# Mutating a minibinder against a Paenibacillus methyltransferase

The target was a class I SAM-dependent methyltransferase from an unclassified Paenibacillus, or possibly one domain of it.

Target sequence: MASLLRMTFDEAVGTFEDNSIDLLHIDGLHTYEAIKHDYECWLPKLADNSVVLFHDITVRMDDFGVYQLWEELQEIHPAAQFEHSHGLGILMPKGCTTIISHMLSKWDEIKPLYV

Starting binder sequence: DDDDSFDLTVVFLYDEDDEDEEEEETIIVVRRTSEEFLMRVLHVTFRVHALGGSSEELIAALAALAQ

This is the structural model for those sequences.
């Protein structure tokens, strides 16, 4: 079942229990300050072994800052990425399931299947 | 009685393409019970991304998958 919440991200985050979200797809405002705010506010809501997805990690236009946050995060967490279609960052800030760990260990083989 | 797997919670923080000055933010919550479902969600996400799909197309695909 899918539900739509029409409220700001800052309002919605309070409706989730801590450690409850298994997959978080961040596609809000693309400035560094905005995307960092979204990530940091929602981080406590992420469950163990959750996955976070970032769009547009290769875009370097004047006001895009997703790549800056992505560079910071991929250095300290397990991560994978696609470079095509403006980039997609795949981050595991709270650890990896066995399946995700296997995906990462085989990323060179898996990545071309989606290019 | 033993199918008390917890729902898999998928959240999509999406800013709708809106020409008005007021920004409405859209959050899609998908709730399913299965770790296998996470891999299906990732598969669909990676395929839509490979095809250059929009966030709206991804949201629609995930909603259909959640049925």
């Amino acid at each position: 079942m899918a539900s739509l919440l029409r409220m700001t991200f800052d309002e919605a985050v309070g409706t989730f229990e801590d450690n409850s979200i298994d997959l978080l797809h961040i596609d809000g405002l693309h400035t560094y300050e905005a995307i960092k705010h979204d990530y940091e506010c929602w981080l406590p809501k992420l469950a163990d072994n959750s996955v976070v997805l970032f769009h547009d990690i290769t875009v370097r236009m004047d006001d895009f800052g997703v790549y800056q946050l992505w560079e910071e995060l991929q250095e300290i967490h397990p991560a994978a990425q696609f470079e095509h279609s403006h980039g997609l960052g795949i981050l595991m800030p709270k650890g990896c399931t066995t399946i995700i760990s296997h995906m990462l260990s085989k990323w060179d083989e898996i990545k071309p299947l989606y290019v | 009685d033993d199918d008390d797997s917890f729902d898999l919670t998928v959240v999509f923080l999406y800013d709708e393409d809106d020409e008005d000055e007021e920004e409405e933010e859209t959050i899609i919550v998908v709730r399913r019970t299965s770790e296998e479902f996470l891999m299906r969600v990732l598969h669909v996400t990676f395929r839509v991304h490979a095809l250059g799909g929009s966030s709206e197309e991804l949201i629609a695909a995930l909603a259909a998958l959640a049925q």

Nothing was measured at the bench: all structures and effects on binding were predicted by a model.

## Candidate 1: R47Q

R47Q left predicted affinity about the same, and the starting design remained the baseline. In the binder's first helix, arginine and glutamine both rested against target Tyr114, suggesting that this contact did not need a positive charge.

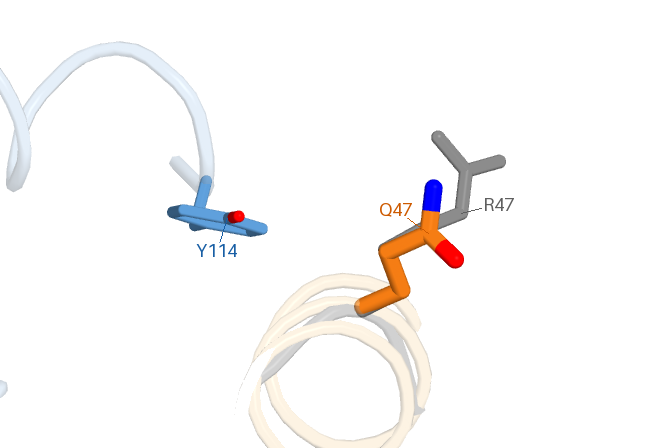
R47Q beside target Tyr114, with the old side chain in gray, the new one in orange and the target residue in blue. Each close-up shows one of several predicted models, with close polar atoms joined by dashes; the text goes by what most predictions agree on, which may be fewer bonds.

## Candidate 2: E16M

With E16M, computed binding was essentially unchanged, and the mutation was not kept. The binder's loop residue Glu16 had only grazed target Arg6, and the hydrophobic methionine found no lasting partner.

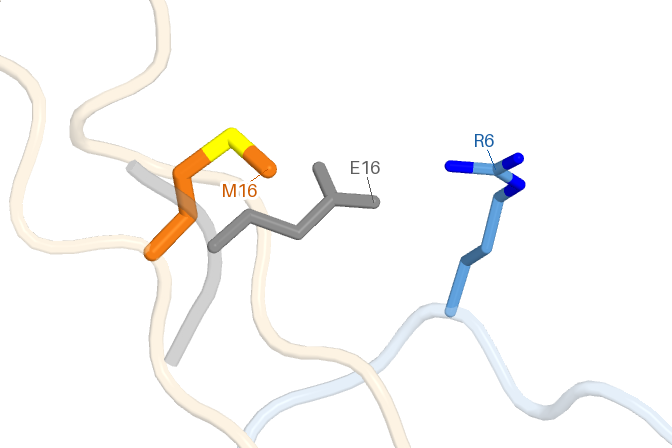
E16M with target Arg6.

## Candidate 3: E16R and E24D

E16R and E24D together performed about as well as the baseline in silico and were set aside. Both binder loop glutamates had brushed target Arg6. Arg16 now grazed target Leu4, while Asp24 formed a salt bridge with target Arg6. Losses elsewhere, including the backbone hydrogen bond from binder Glu25 to target Met7, may have offset that gain.

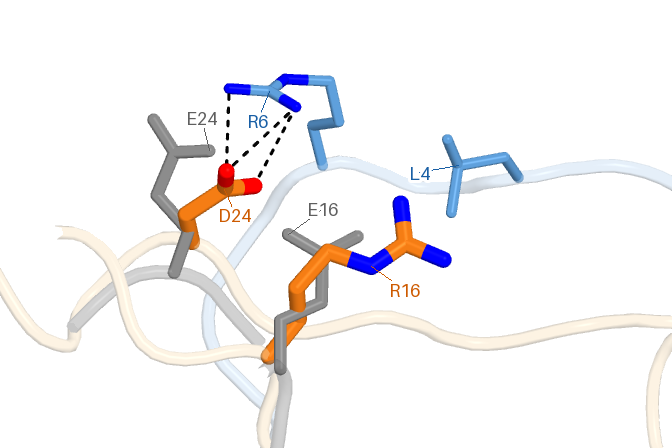
E24D and E16R with target Leu4 and Arg6.

## Candidate 4: T33P

T33P increased predicted affinity greatly and became the baseline. In the loop before the binder's first helix, Thr33 had made no stable contact, whereas proline lay against target Asp22.

The pose also shifted. The binder's first strand left target Ile21 and Asp22 for the target's N-terminal strand, where binder Phe6 and Leu8 made backbone hydrogen bonds with target Met1. Proline restricts the backbone, so it may have helped mainly by shaping the loop to suit this new strand pairing.

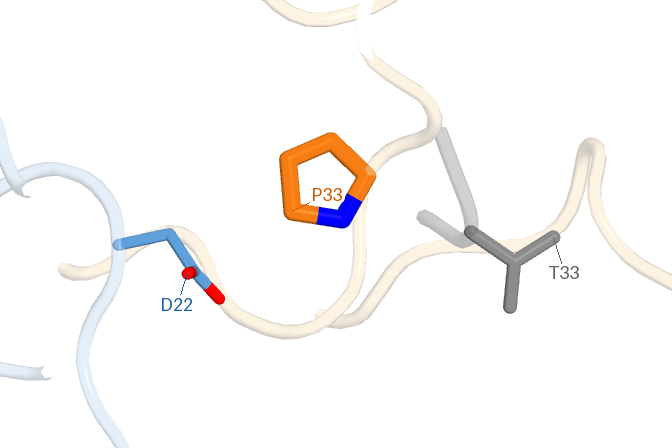
T33P beside target Asp22, with the old binder laid onto the new pose.

## Candidate 5: L8V and V10K

The calculation disfavored L8V with V10K, so the baseline stood. Both positions in the binder's first strand kept their backbone hydrogen bonds and their respective contacts with target Ala2 and Leu4. Binder Arg31 lost touch with target Ser20, but other contacts appeared, leaving no clear explanation for the decline.

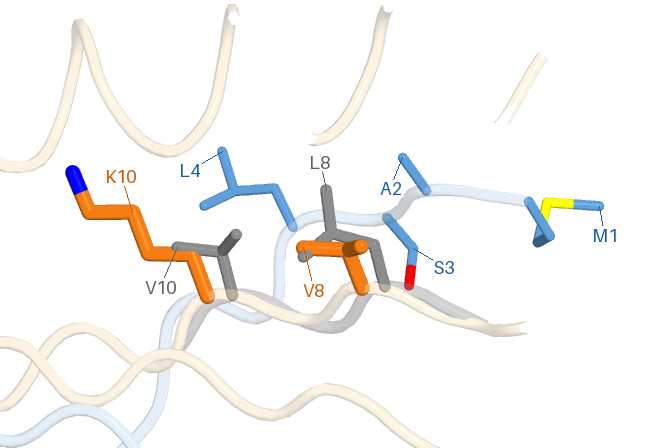
L8V and V10K with target Met1, Ala2, Ser3 and Leu4.

## Candidate 6: V41L and F46Y

Computed binding went down sharply with V41L and F46Y, and both were discarded. In the binder's first helix, position 41 only skimmed target Leu23 before and after. Binder Phe46 had occupied a hydrophobic pocket formed by target Phe82, Leu88, Ile90, Met103, Trp107 and Tyr114. Tyrosine retained just Phe82 and Leu88, in a different pose. Burying its hydroxyl group was plausibly costly, although neither mutation was tried alone.

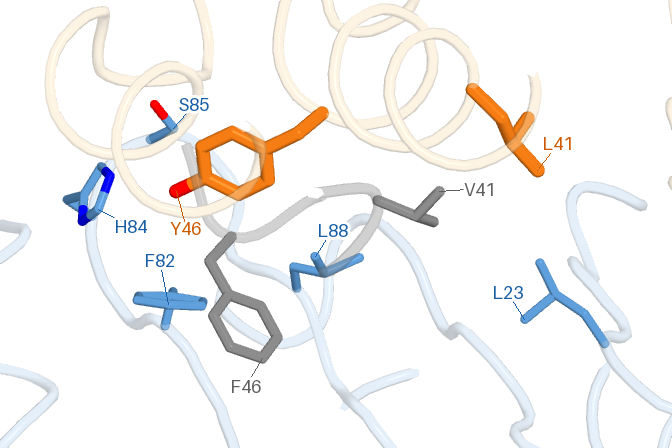
F46Y and V41L with target Leu23, Phe82, His84, Ser85 and Leu88, the old binder overlaid on the new pose.

## Candidate 7: I27V and E35I

The candidate carrying I27V and E35I was inferior by the score and was dropped. In the binder's second strand, Ile27 had nestled against target Phe9, Ile26 and Trp42. The smaller valine kept Phe9 but otherwise met target Leu5 and Ala12. In the binder's first helix, Ile35 lost the contact Glu35 had made with target Ile99, despite being more hydrophobic. The first strand reverted to its starting partners, which may account for the loss.

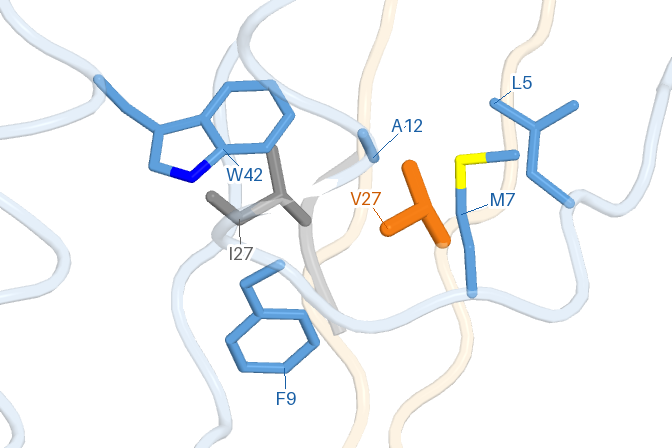
I27V with target Leu5, Met7, Phe9, Ala12 and Trp42, the old binder overlaid on the new pose.

## Candidate 8: L8I and V10W

L8I with V10W underperformed by a wide margin in silico, leaving the baseline in place. Binder Leu8 and Val10 had paired with the target backbone along Met1, Ser3 and Leu5. In the shifted pose, Ile8 had no stable contact and Trp10 lay against target Leu23. Tryptophan may have been too bulky for valine's place beside target Leu4, though L8I could also have contributed.

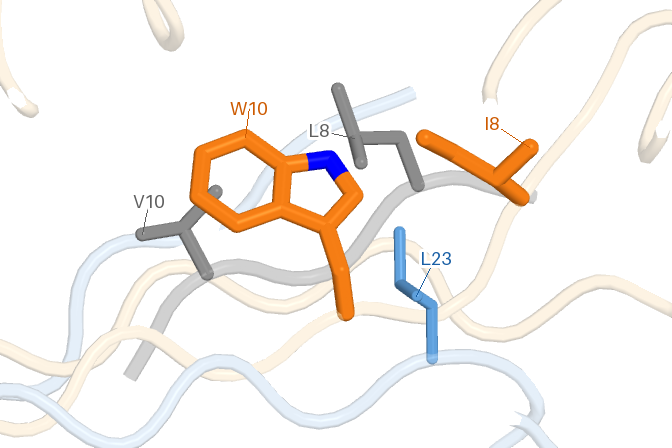
V10W and L8I with target Leu23, the old binder overlaid on the new pose.

## Candidate 9: F46M and G52Q

Predicted affinity decreased with F46M and G52Q, and neither was retained. Binder Met46 reached target Phe82, Trp107 and Tyr114 but lost Leu88, Ile90 and Met103. Binder loop position 52 stayed at the fringe of target Ser85, and the first strand returned to its starting partners. A flexible methionine probably filled the pocket less fully than an aromatic ring, but its effect was not isolated.

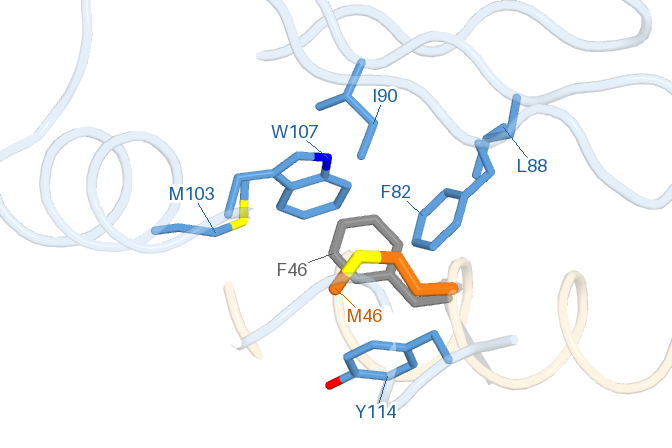
F46M among target Phe82, Leu88, Ile90, Met103, Trp107 and Tyr114.

## Candidate 10: E25R and R32A

E25R with R32A was roughly level with the baseline by the score and did not replace it. Binder loop position 25 stayed against target Gly28 and Leu29, exchanging contact with target Phe9 for a salt bridge to target Asp38. Binder Ala32 preserved the hydrogen bond to target Asp22, a backbone interaction that did not require the arginine side chain.

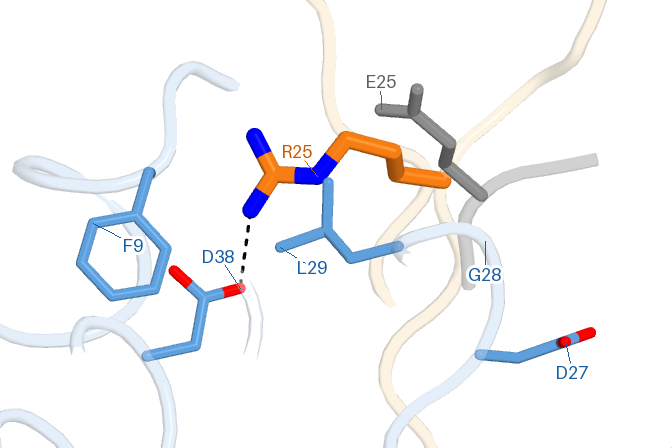
E25R with target Phe9, Asp27, Gly28, Leu29 and Asp38.

## Candidate 11: M39D

M39D was strongly disfavored by the calculation and was rejected. Met39, in the binder's first helix, had leaned on target Ile99. Aspartate scarcely reached it, and the first strand slipped back to its starting partners. A short, charged side chain was presumably a poor match for this hydrophobic surface.

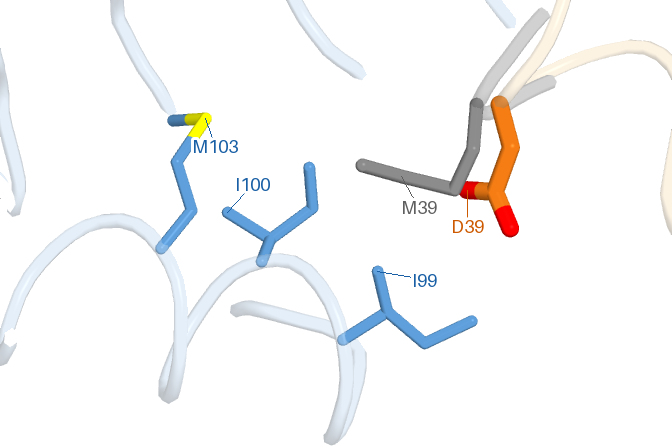
M39D with target Ile99, Ile100 and Met103.

## Candidate 12: R31L and L58N

R31L and L58N decreased predicted affinity steeply, so the baseline held. Arg31, in the binder's second strand, had stretched across target Phe16, Ser20 and Ile21, all of which leucine lost. In the binder's second helix, Asn58 kept only a trace of the contact between Leu58 and target His25. Either loss of packing could have prompted the accompanying return to the starting strand pairing.

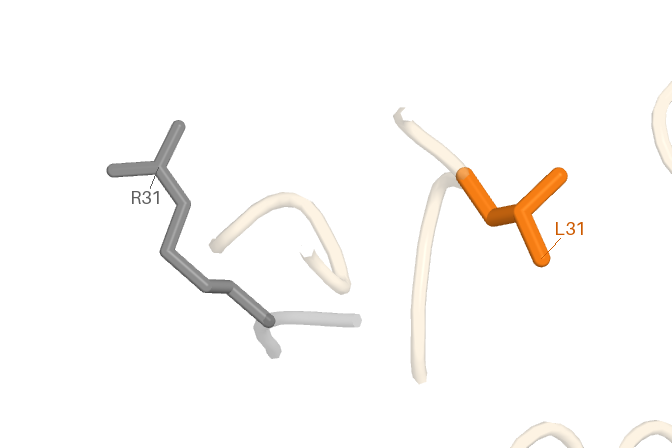
R31L with the old binder overlaid on the new pose and no target residue near enough to draw.

## Candidate 13: V10L and V29I

The combination of V10L and V29I underperformed in silico and was not carried forward. Binder position 10 left the target's N-terminal strand for target Leu23. Binder position 29, previously against target Phe16 and Ile21, kept Phe16 but now met target Leu5 and the backbone of Ser3. Even slightly larger hydrophobic side chains thus appeared able to rearrange the strands.

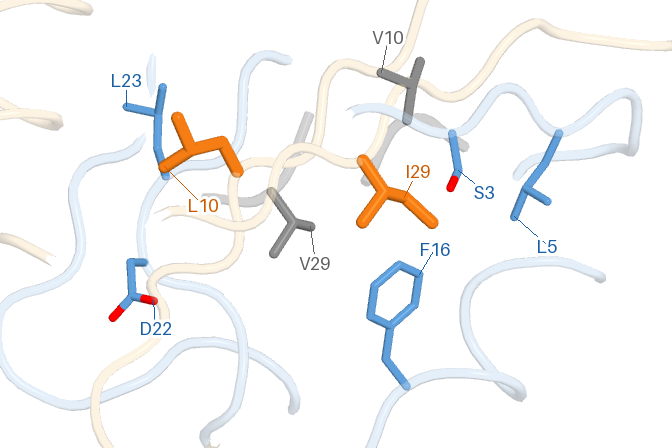
V29I and V10L with target Ser3, Leu5, Phe16, Asp22 and Leu23, the old binder overlaid on the new pose.

## Candidate 14: V29D and R31N

V29D with R31N was far inferior by the score and was discarded. Binder Val29 and Arg31 had together covered target Phe16, Ser20 and Ile21. Neither replacement held a contact, and the binder adopted a different pose. Short polar side chains probably could not repay the cost of shedding water against this largely nonpolar patch.

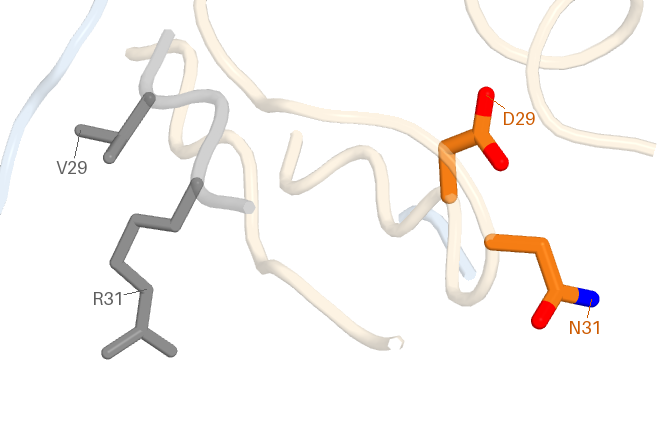
V29D and R31N with the old binder overlaid on the new pose and no target residue near enough to draw.

## Candidate 15: Y14P and E24F

Computed binding went up with Y14P and E24F, and both joined T33P in the baseline. Binder Tyr14 had lacked a stable partner, whereas proline settled against target Arg6, and neighboring binder Leu13 gained contact with target Met7. Binder position 24, also in a loop, only brushed target Asp27 before and after. The contacts hinted at a better-seated loop, but the credit belonged to the pair.

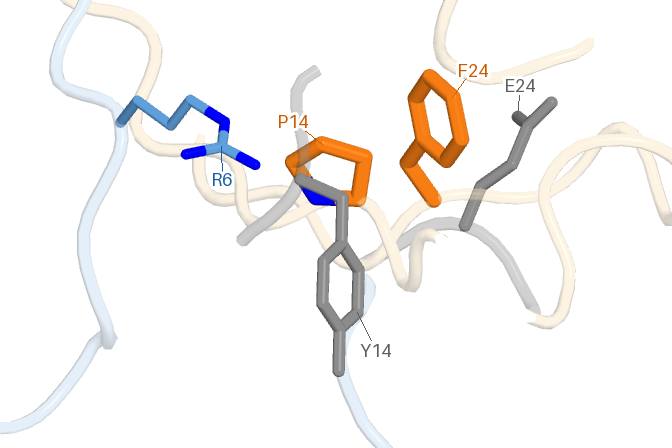
Y14P and E24F with target Arg6.

## Candidate 16: I28F and V30Q

With I28F and V30Q, predicted affinity fell far below the new baseline, which was retained. In the binder's second strand, Phe28 still touched target His25 but lost Ile28's backbone hydrogen bond to it. Gln30 merely grazed target Ser20, Asp22 and Leu23, where valine had bonded to the backbone of the latter two. Isoleucine and valine are β-branched and suit strands, so replacing both may have loosened the pairing.

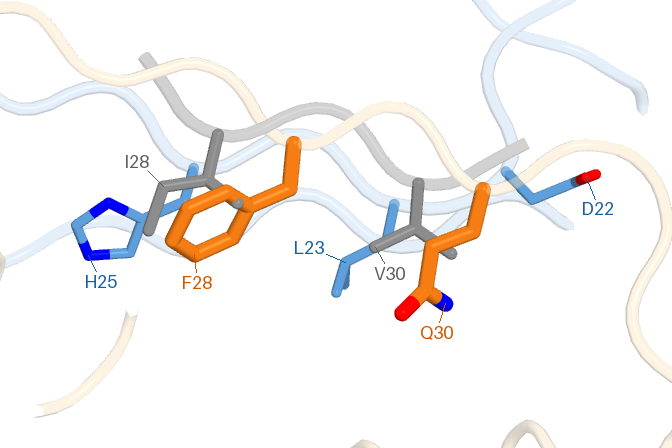
I28F and V30Q with target Asp22, Leu23 and His25.

## Candidate 17: F12R and L42V

F12R and L42V were jointly disfavored by the calculation and were dropped. In the binder's first strand, Arg12 kept the backbone bonds to target Leu5 and Met7, but its packing moved from target Leu5 and Arg6 to Leu4. In the binder's first helix, the shorter Val42 hardly reached target Leu23, on which leucine had rested. Repulsion from target Arg6 and thinner hydrophobic packing were both plausible causes.

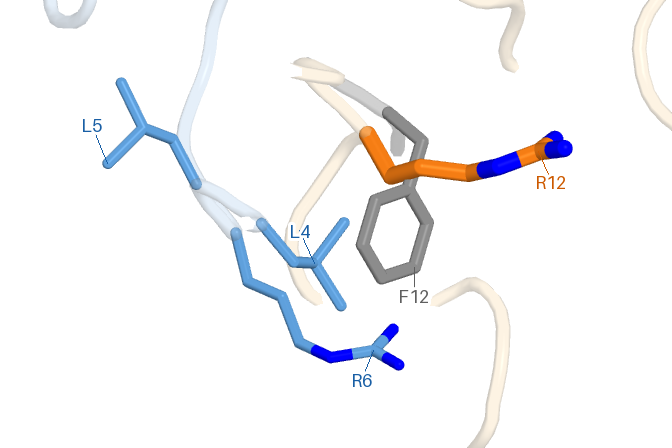
F12R with target Leu4, Leu5 and Arg6.

## Candidate 18: L13P and E25R

L13P with E25R outperformed the baseline in silico, and both were kept. Binder loop position 13 traded contacts with target Met7 and Thr8 for packing against target Phe9 and a backbone hydrogen bond to target Arg6. Binder Pro14 gained target Met7, although binder Phe12 lost its backbone bond there.

Binder Arg25 touched target Phe9, Gly28 and Leu29, as glutamate had, without the salt bridge of candidate 10. Adjacent prolines may have stiffened the loop favorably, but neither mutation was tried alone.

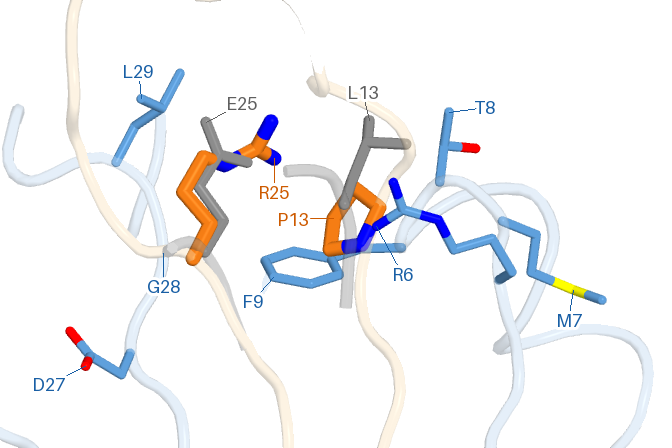
E25R and L13P with target Arg6, Met7, Thr8, Phe9, Asp27, Gly28 and Leu29.

## The design with L13P, Y14P, E24F, E25R and T33P

Candidate 18 was the best overall. It was far superior to the starting design by the score, and its interface was predicted with confidence.

Final binder sequence: DDDDSFDLTVVFPPDEDDEDEEEFRTIIVVRRPSEEFLMRVLHVTFRVHALGGSSEELIAALAALAQ

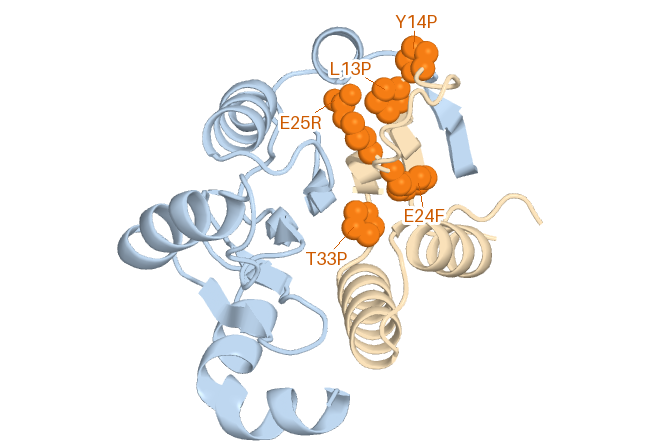
The final complex, with the target in pale blue, the binder in pale orange and the mutated side chains as orange spheres.

## What the target wants from a binder

The predictions favored two binder strands paired with the target's backbone. The first used Leu8, Val10 and Phe12 along target Met1 to Leu5, and the second used Thr26, Ile28 and Val30 along target Asp22 to Asp27. Branched hydrophobic side chains at binder positions 11, 27 and 29, together with the long Arg31, covered the surface around target Phe9, Phe16, Ile21 and Trp42. The favored designs had loop prolines at binder positions 13, 14 and 33, although only Pro33 was assessed alone.

On the binder's helices, the predictions favored keeping a nonpolar aromatic ring at position 46, in the pocket around target Phe82 and Trp107. They also favored keeping hydrophobic side chains at binder positions 39, 42 and 58, against target Ile99, Leu23 and His25 respectively. Binder His43 and His49 added packing and hydrogen bonds but were never varied.

The calculation argued against aspartate at binder position 39. It also disfavored combinations that replaced binder Phe46, put short polar residues at positions 29 and 31, or exchanged the binder's strand valines at 10, 29 and 30 for larger residues. Candidates with new loop salt bridges brought no computed gain, whereas the successful ones appeared to constrain loops while preserving the hydrophobic side chains of the strands and helices.